Designing a nanobody against an MGMT family protein

The target is an MGMT family protein from Pyrodictiaceae: MGELDRPYKRKENLIDELVYTIVQLIPIGYTVTYKAIAELLCMHPRRVALALRRNIKPIIVPCHRVVGTRSLGGYTPANVGFKEKLLQLEGALTRSRKLLKRINSAKQLMELIFNCKGRNCIVIDDH

The starting nanobody, numbered sequentially rather than by an antibody scheme: QVQLQESGGGLVQAGGSLRLSCAASGNALGLLLMGWYRQAPGKEREFVAAIVGFSGTFYADSVKGRFTISRDNAKNTVYLQMNSLKPEDTAVYYCASDVQKYWGQGTQVTVSS

The two are predicted to dock like this:
Amino acid sequence: MGELDRPYKRKENLIDELVYTIVQLIPIGYTVTYKAIAELLCMHPRRVALALRRNIKPIIVPCHRVVGTRSLGGYTPANVGFKEKLLQLEGALTRSRKLLKRINSAKQLMELIFNCKGRNCIVIDDH
Amino acid sequence: QVQLQESGGGLVQAGGSLRLSCAASGNALGLLLMGWYRQAPGKEREFVAAIVGFSGTFYADSVKGRFTISRDNAKNTVYLQMNSLKPEDTAVYYCASDVQKYWGQGTQVTVSS
């Protein structure tokens, strides 16, 4: 086999696609933190944020549902005010700006998107 | 379209081992978001293990320490190595890709006491 299609560039494309696939699985009414996605994918939250800034299909990939740990975070297609309104319309954010169903760990995200529950969703590192 | 084909199921005595395979056709992203599920008679399908991204592996509590998920990129195949099998592991095992978007037909695993 020749070079694996320039591994650095191909790996970067696959990372973005992984992030978009996970984000597409976030249901209406939920939000997920950059941290949770980063933990699930074993990468740094900055890399998740980069993938989301590169998202050219924000309706299909609902990046407004990805938030920071302490804030709503940015929203490149428009601005944070617009993101706030989208989240309020979805029922994810109250008028008092409280996020109702925020997922902030890989375990919670596994439970949400892989349909695993209770003690069957423990993140385990092998020896 | 992604097509998934499980194999490696069968009948085994308690304490034995089996290795399930899930051969995928079509796309490299699917290999990075693969999981195994199982369904015993009369029960809901339940999560068993997943391989996520380039290095992340995740296991249900009921199988941790006994099952290992792995991937062979050259063969476009994900494996579930099942050791120390118990009768309660008896089920049809399904692989799924793109999280739960595409499913195989399932392979029967039966563990006798």

All structures and binding outcomes here are computed predictions, and none comes from an experiment.

The first variant puts threonine in place of the nanobody's Val99 and valine in place of Gln100, both in CDR3. Val99 rests against the target's Leu25 and Phe114, while Gln100 hydrogen-bonds to the backbone of Ile113 and Phe114. Predicted affinity falls, so the starting design remains the baseline. In a shifted pose, Thr99 bonds to the Ile113 backbone, but Val100 only grazes the target. Its side chain cannot hydrogen-bond, which may explain the loss.

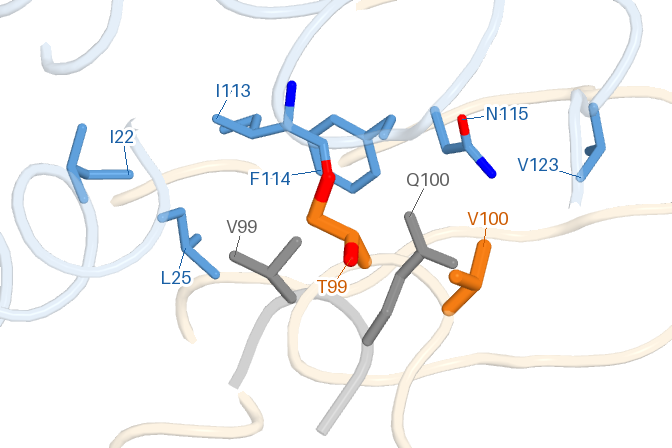
Thr99 and Val100 near the target's Leu25, Ile113 and Phe114, with old side chains gray, new ones orange and target residues blue. The close-ups each come from a single predicted structure, whose polar contacts are dashed; the text goes by what most predictions agree on, which may be fewer bonds.

Next, leucine replaces Gly53 and threonine replaces Gly56. These CDR2 glycines only brush the target, the first at Leu18 and Leu41, the second at Cys42. The variant is expected to be a weaker binder. Leu53 meets Leu41 and Cys42, and Thr56 reaches Asp126, but the nanobody moves and Gln100 loses its bond to Phe114. The added bulk may displace contacts elsewhere.

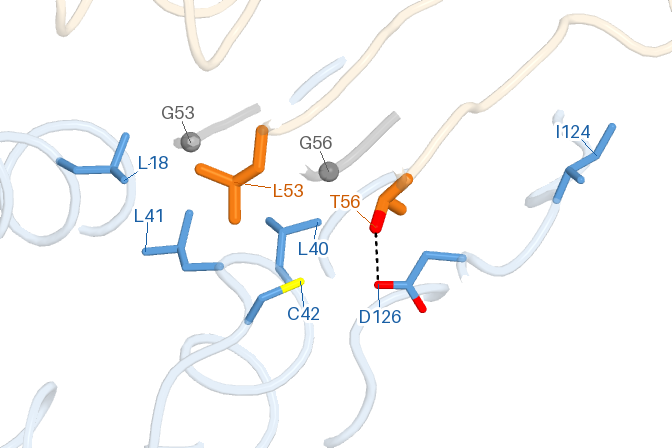
Leu53 and Thr56 with the target's Leu41, Cys42 and Asp126.

Another CDR2 variant has valine in place of Phe54, which lies against the target's Lys11 and Ile15, and glutamate in place of Tyr59, which has no lasting contact. It is predicted to bind worse. The pose changes, and neither new residue holds on to the target. Valine is probably too short to stand in for the ring.

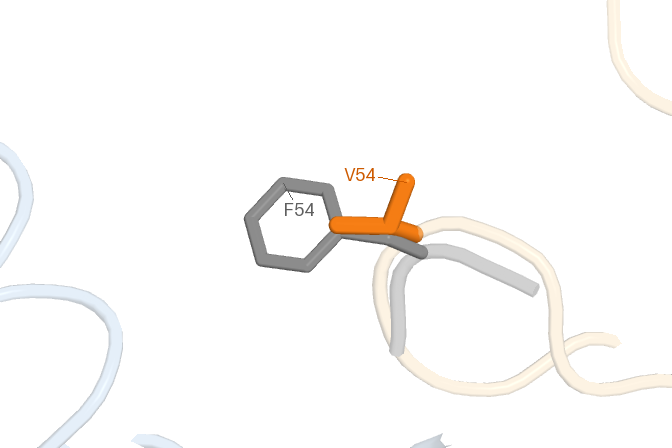
Valine in place of Phe54, with the old binder laid onto the new pose and no target residue close enough to draw.

Tyrosine then replaces both Gly56, which skims the target's Cys42, and Val99, which sits against Leu25 and Phe114. Predicted affinity falls sharply. The nanobody has no reliable placement, so contacts cannot explain the result, though a large ring may be hard to fit at position 99.

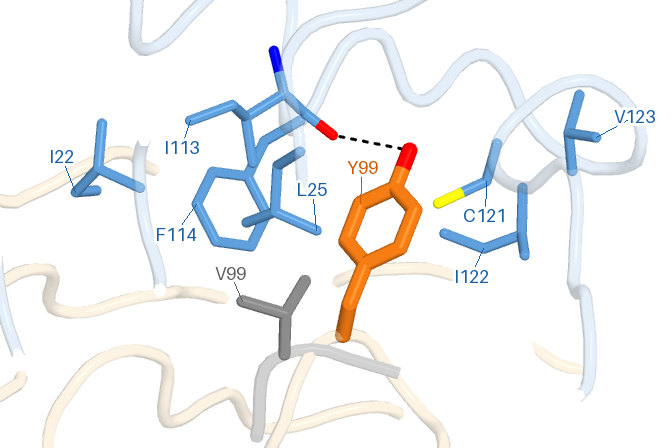
Tyrosine in place of Val99, with the target's Leu25, Ile113 and Phe114.

In CDR1, Leu29 leans on the target's Glu17 and Leu18. A variant with tryptophan there, plus glutamine in place of Phe54 beside Lys11 and Ile15, is expected to be a much weaker binder. Its position on the target is uncertain. Either the extra bulk at 29 or the lost hydrophobic ring at 54 could be responsible.

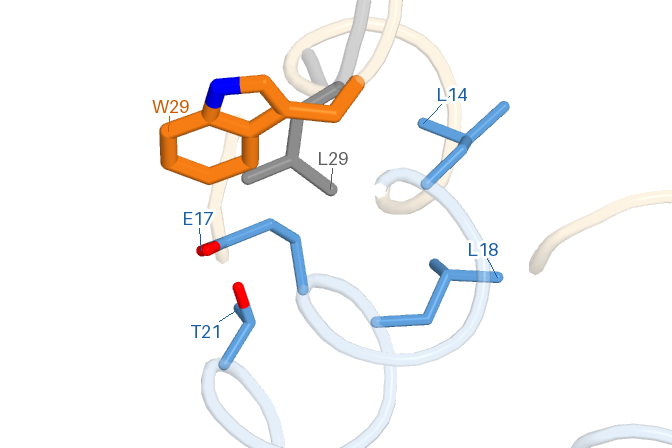
Tryptophan in place of Leu29, with the target's Leu14, Glu17, Leu18 and Thr21.

The next variant has threonine in place of Phe58, a CDR2 residue touching the target's Leu40 and Met110, and phenylalanine in place of the unengaged Tyr59. It is predicted to bind far worse. Thr58 keeps Met110 but misses Leu40, while Phe59 finds no steady partner. As the pose shifts, the nanobody's Phe47 also leaves Met110. A small polar residue seems a poor cover for this hydrophobic patch.

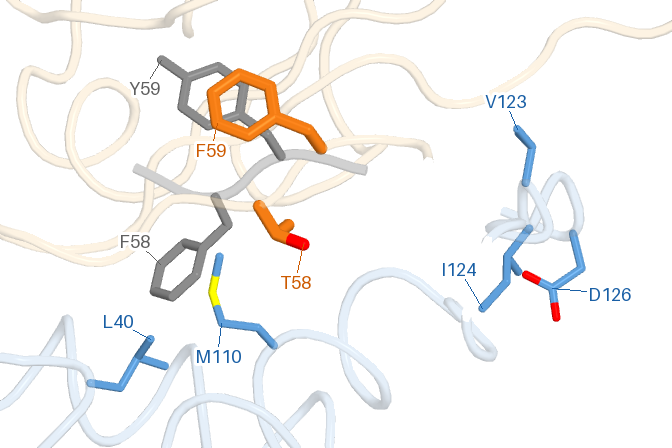
Thr58 and Phe59 with the target's Leu40, Met110, Val123 and Ile124.

Now tryptophan replaces Phe58, over the same Leu40 and Met110, and glycine replaces CDR1's Ala28, which hardly reaches Leu14. Predicted affinity rises, and both substitutions enter the baseline. In an adjusted pose, Trp58 keeps the old partners and adds Ala106, Ile122 and Ile124, while Gly28 makes no regular contact. The broader ring plausibly bridges the target's helices and its nearby strand, although the glycine's share is not isolated.

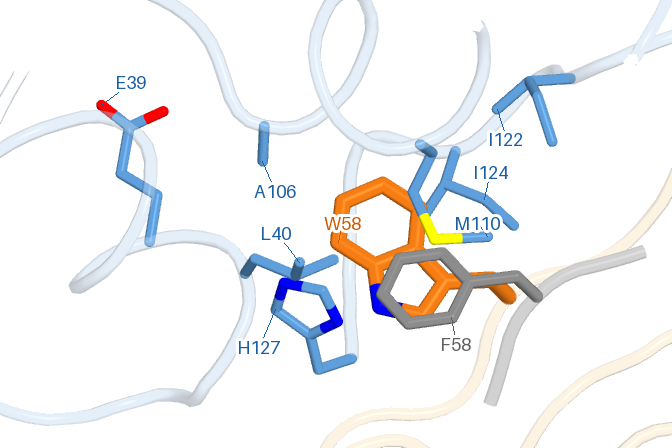
Tryptophan in place of Phe58, with the target's Leu40, Ala106, Met110, Ile122 and Ile124.

Back in CDR3, tyrosine goes in place of Asp98, which has no stable contact, and alanine in place of Val99, the neighbor of the target's Leu25 and Phe114. This variant is expected to be a stronger binder and becomes the baseline. Tyr98 settles on Thr21, Ala99 fits against Ile113 and Phe114, and the framework's Tyr37 regains a hydrogen bond to the Phe114 backbone. A new ring contact and a smaller neighbor may together let the loop sit more snugly.

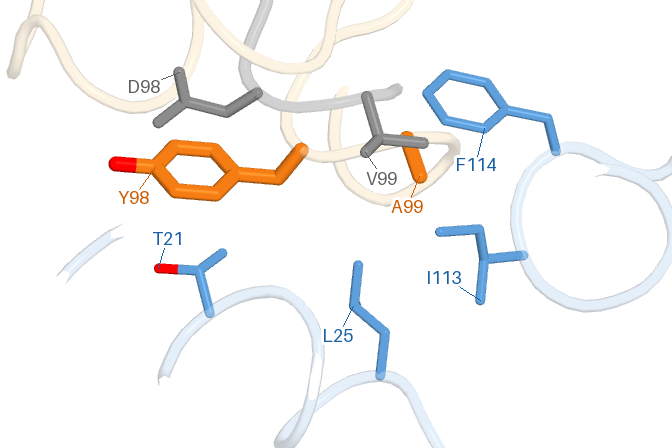
Tyr98 and Ala99 with the target's Thr21, Leu25, Ile113 and Phe114.

The following variant puts tyrosine in place of Leu33 and asparagine in place of Trp58. Leu33, in CDR1, nestles among the target's Leu18, Thr21, Ile22 and Phe114, while Trp58 now covers Leu40, Ala106, Lys107, Met110 and Val123. Predicted affinity drops steeply, and no dependable pose emerges. Asparagine offers little hydrophobic surface, and tyrosine may crowd the leucine's site, but these are inferences from chemistry alone.

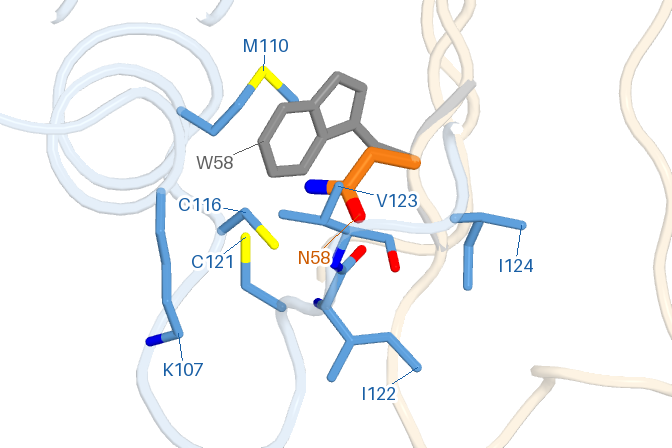
Asparagine in place of Trp58, with the variant laid onto the earlier design's pose near the target's Lys107, Met110 and Val123.

Proline then replaces Ala99, which touches the target's Ile113 and Phe114, and arginine replaces Gln100, which bonds to the Ile113 backbone and lies against Phe114. The result is predicted to bind much worse. The pose moves, leaving Pro99 on Thr21 and Leu25 and Arg100 without a steady partner. Proline's rigidity may reshape the loop, and losing the glutamine's bond probably hurts too.

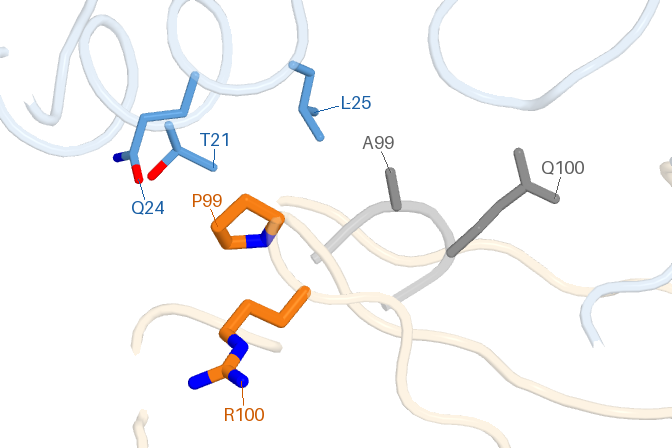
Pro99 and Arg100 with the target's Thr21, Gln24 and Leu25, the old binder laid onto the new pose.

Next come valine in place of CDR1's Met34, which just brushes the target's Phe114, and glutamate in place of Trp58, on the patch around Leu40 and Met110. A far weaker binder is expected. The complex cannot be modelled with confidence, but burying a charge where the large ring sat would likely be costly.

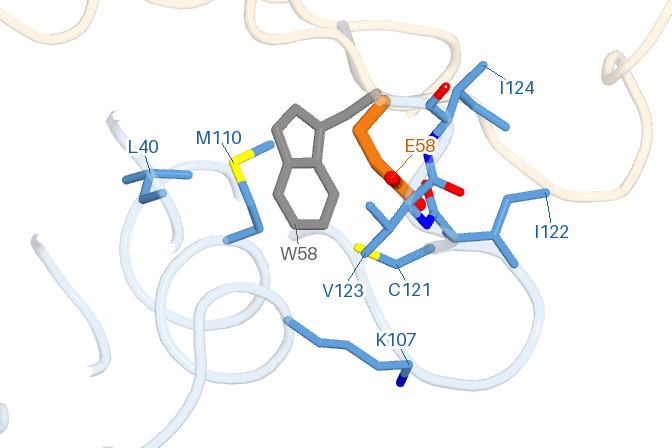
Glutamate in place of Trp58, with the variant laid onto the earlier design's pose near the target's Leu40, Met110 and Val123.

Phenylalanine in place of Leu29, now against the target's Leu14 and Glu17, is paired with alanine in place of Gly53, which skims Leu18 and Leu41. Predicted affinity falls. Phe29 adds Leu18 and Thr21, and Ala53 meets Leu41, but the nanobody shifts. Trp58 loses Val123, and Tyr59 loses a backbone hydrogen bond that the baseline makes with Ile122. Local gains seem to come at the expense of the hold on the target's strand.

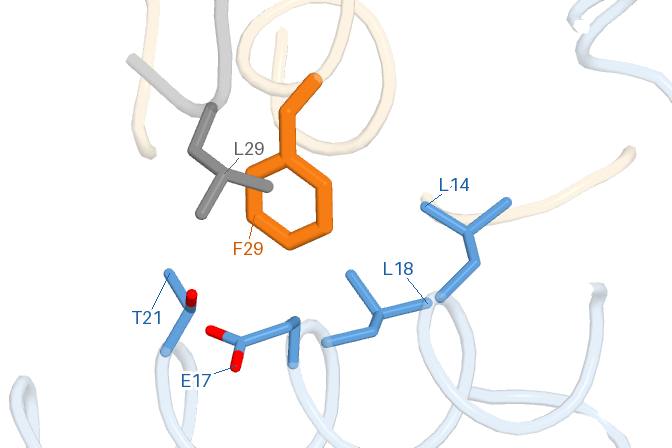
Phenylalanine in place of Leu29, with the target's Leu14, Glu17, Leu18 and Thr21.

In CDR2, arginine replaces both Ser55, which has no steady contact, and Gly56, now only just touching the target's Asp125. This variant is predicted to bind better, and both arginines join the baseline. Arg56 forms a salt bridge with Asp125, hydrogen-bonds to the Glu39 backbone and lies along Cys42 and Val123. Beside it, the nanobody's Thr57 gains backbone bonding with Ile124. Arg55 merely grazes Asp126 and His127, so Arg56 looks the likelier contributor, though both charges may suit the target's acidic tail.

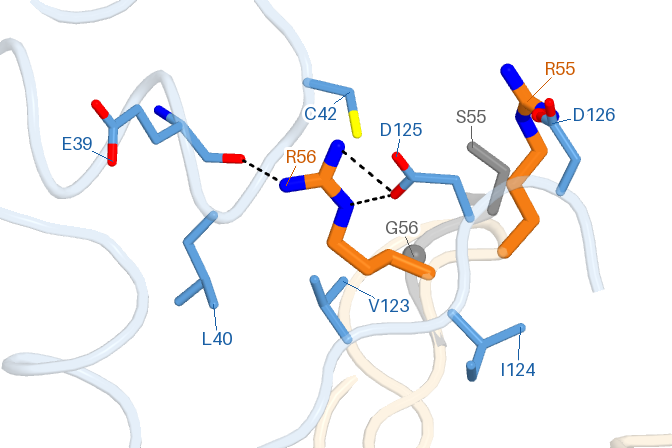
Arg55 and Arg56 with the target's Glu39, Cys42, Val123, Asp125 and Asp126.

The next substitutions are tyrosine in place of CDR1's Leu32, which rests on the target's Leu14 and Leu18, and leucine in place of Ala99, beside Ile113 and Phe114. Predicted affinity falls a long way. Tyr32 keeps only Leu14. Leu99 adds Leu25, yet the nanobody's Leu33 comes off Phe114 and Val52 off Met110. The larger side chains may prop the two surfaces apart.

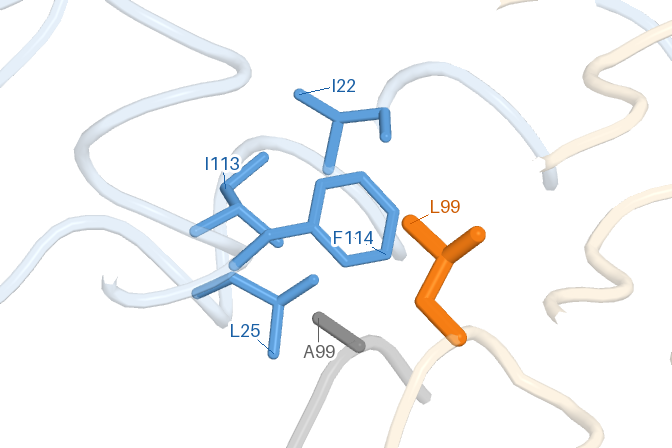
Leucine in place of Ala99, with the target's Leu25, Ile113 and Phe114.

Tyrosine then replaces both Arg56, partner to the target's Asp125 and Glu39, and Trp58, which spans the surface from Leu40 to Val123. The variant is expected to be a much weaker binder. Tyr56 retains only Cys42, and Tyr58 only Met110 and Val123. Tyrosine supplies neither arginine's charge nor tryptophan's breadth, and both losses probably matter.

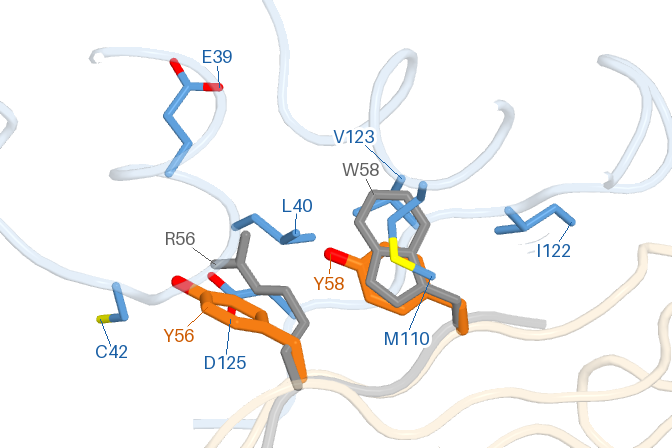
Tyr56 and Tyr58 with the target's Glu39, Cys42, Met110, Val123 and Asp125.

In CDR1, valine goes in place of Leu33, which contacts the target's Leu18, Thr21 and Phe114, and leucine in place of Met34, at the fringe of Phe114. Predicted affinity is far lower. Val33 trades Leu18 for Leu25, Leu34 stays peripheral, and Arg56 loses its hold on Glu39 and Val123. Valine may be too short to reach Leu18, though that does not clearly explain the more distant losses.

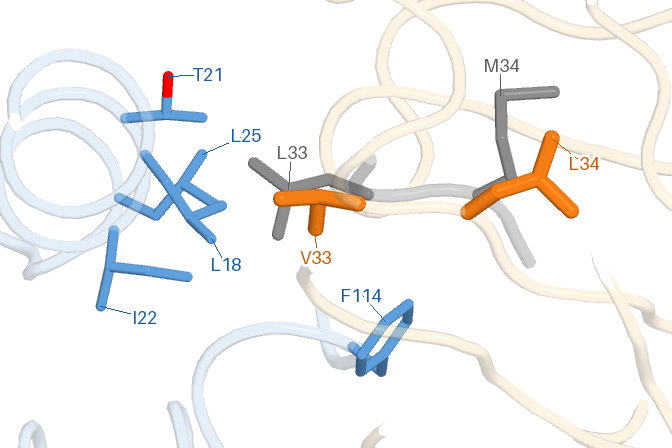
Val33 and Leu34 with the target's Leu18, Thr21, Leu25 and Phe114.

The best design overall is the baseline carrying Gly28, Arg55, Arg56, Trp58, Tyr98 and Ala99. It is predicted to bind far better than the start, with a confidently modelled interface: QVQLQESGGGLVQAGGSLRLSCAASGNGLGLLLMGWYRQAPGKEREFVAAIVGFRRTWYADSVKGRFTISRDNAKNTVYLQMNSLKPEDTAVYYCASYAQKYWGQGTQVTVSS

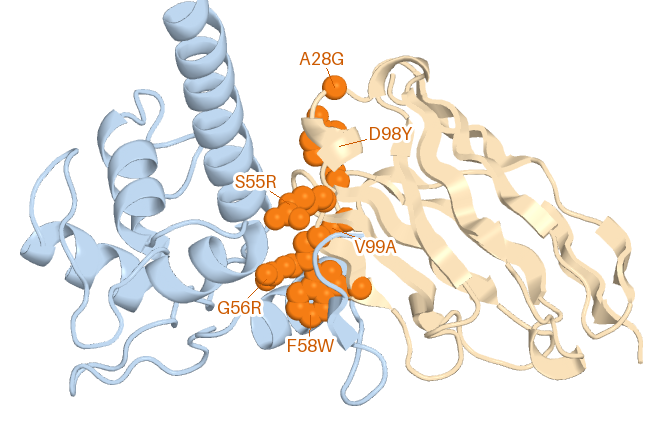
The final complex, with the target pale blue, the binder pale orange and side chains that differ from the start as orange spheres.

The predictions favor a binder that covers this target's hydrophobic helices and holds the adjacent strand. The nanobody's Leu29, Leu32, Leu33 and Phe54 supply nonpolar side chains for the helix running through Leu14, Leu18 and Thr21, with Tyr98 also on Thr21. Phe47, Ala50 and Val52 gather around the target's Phe114, while Tyr37 and Gln100 hydrogen-bond to the backbone there and at Ile113. A small residue seems best at 99.

In CDR2, the models prefer tryptophan at 58 to span the target's Leu40, Met110 and Val123, and a long, positive side chain at 56 to reach Asp125. The backbones of Thr57, Tyr59 and Asp61 pair with the target's Ile124, Ile122 and Arg119. The predictions argue against smaller or polar residues at 54 and 58, rings at 29, 32 and 33, a shorter residue at 33, any side chain at 53, bulk or proline at 99, and losing Gln100. Since substitutions came in pairs, each of these preferences is an inference.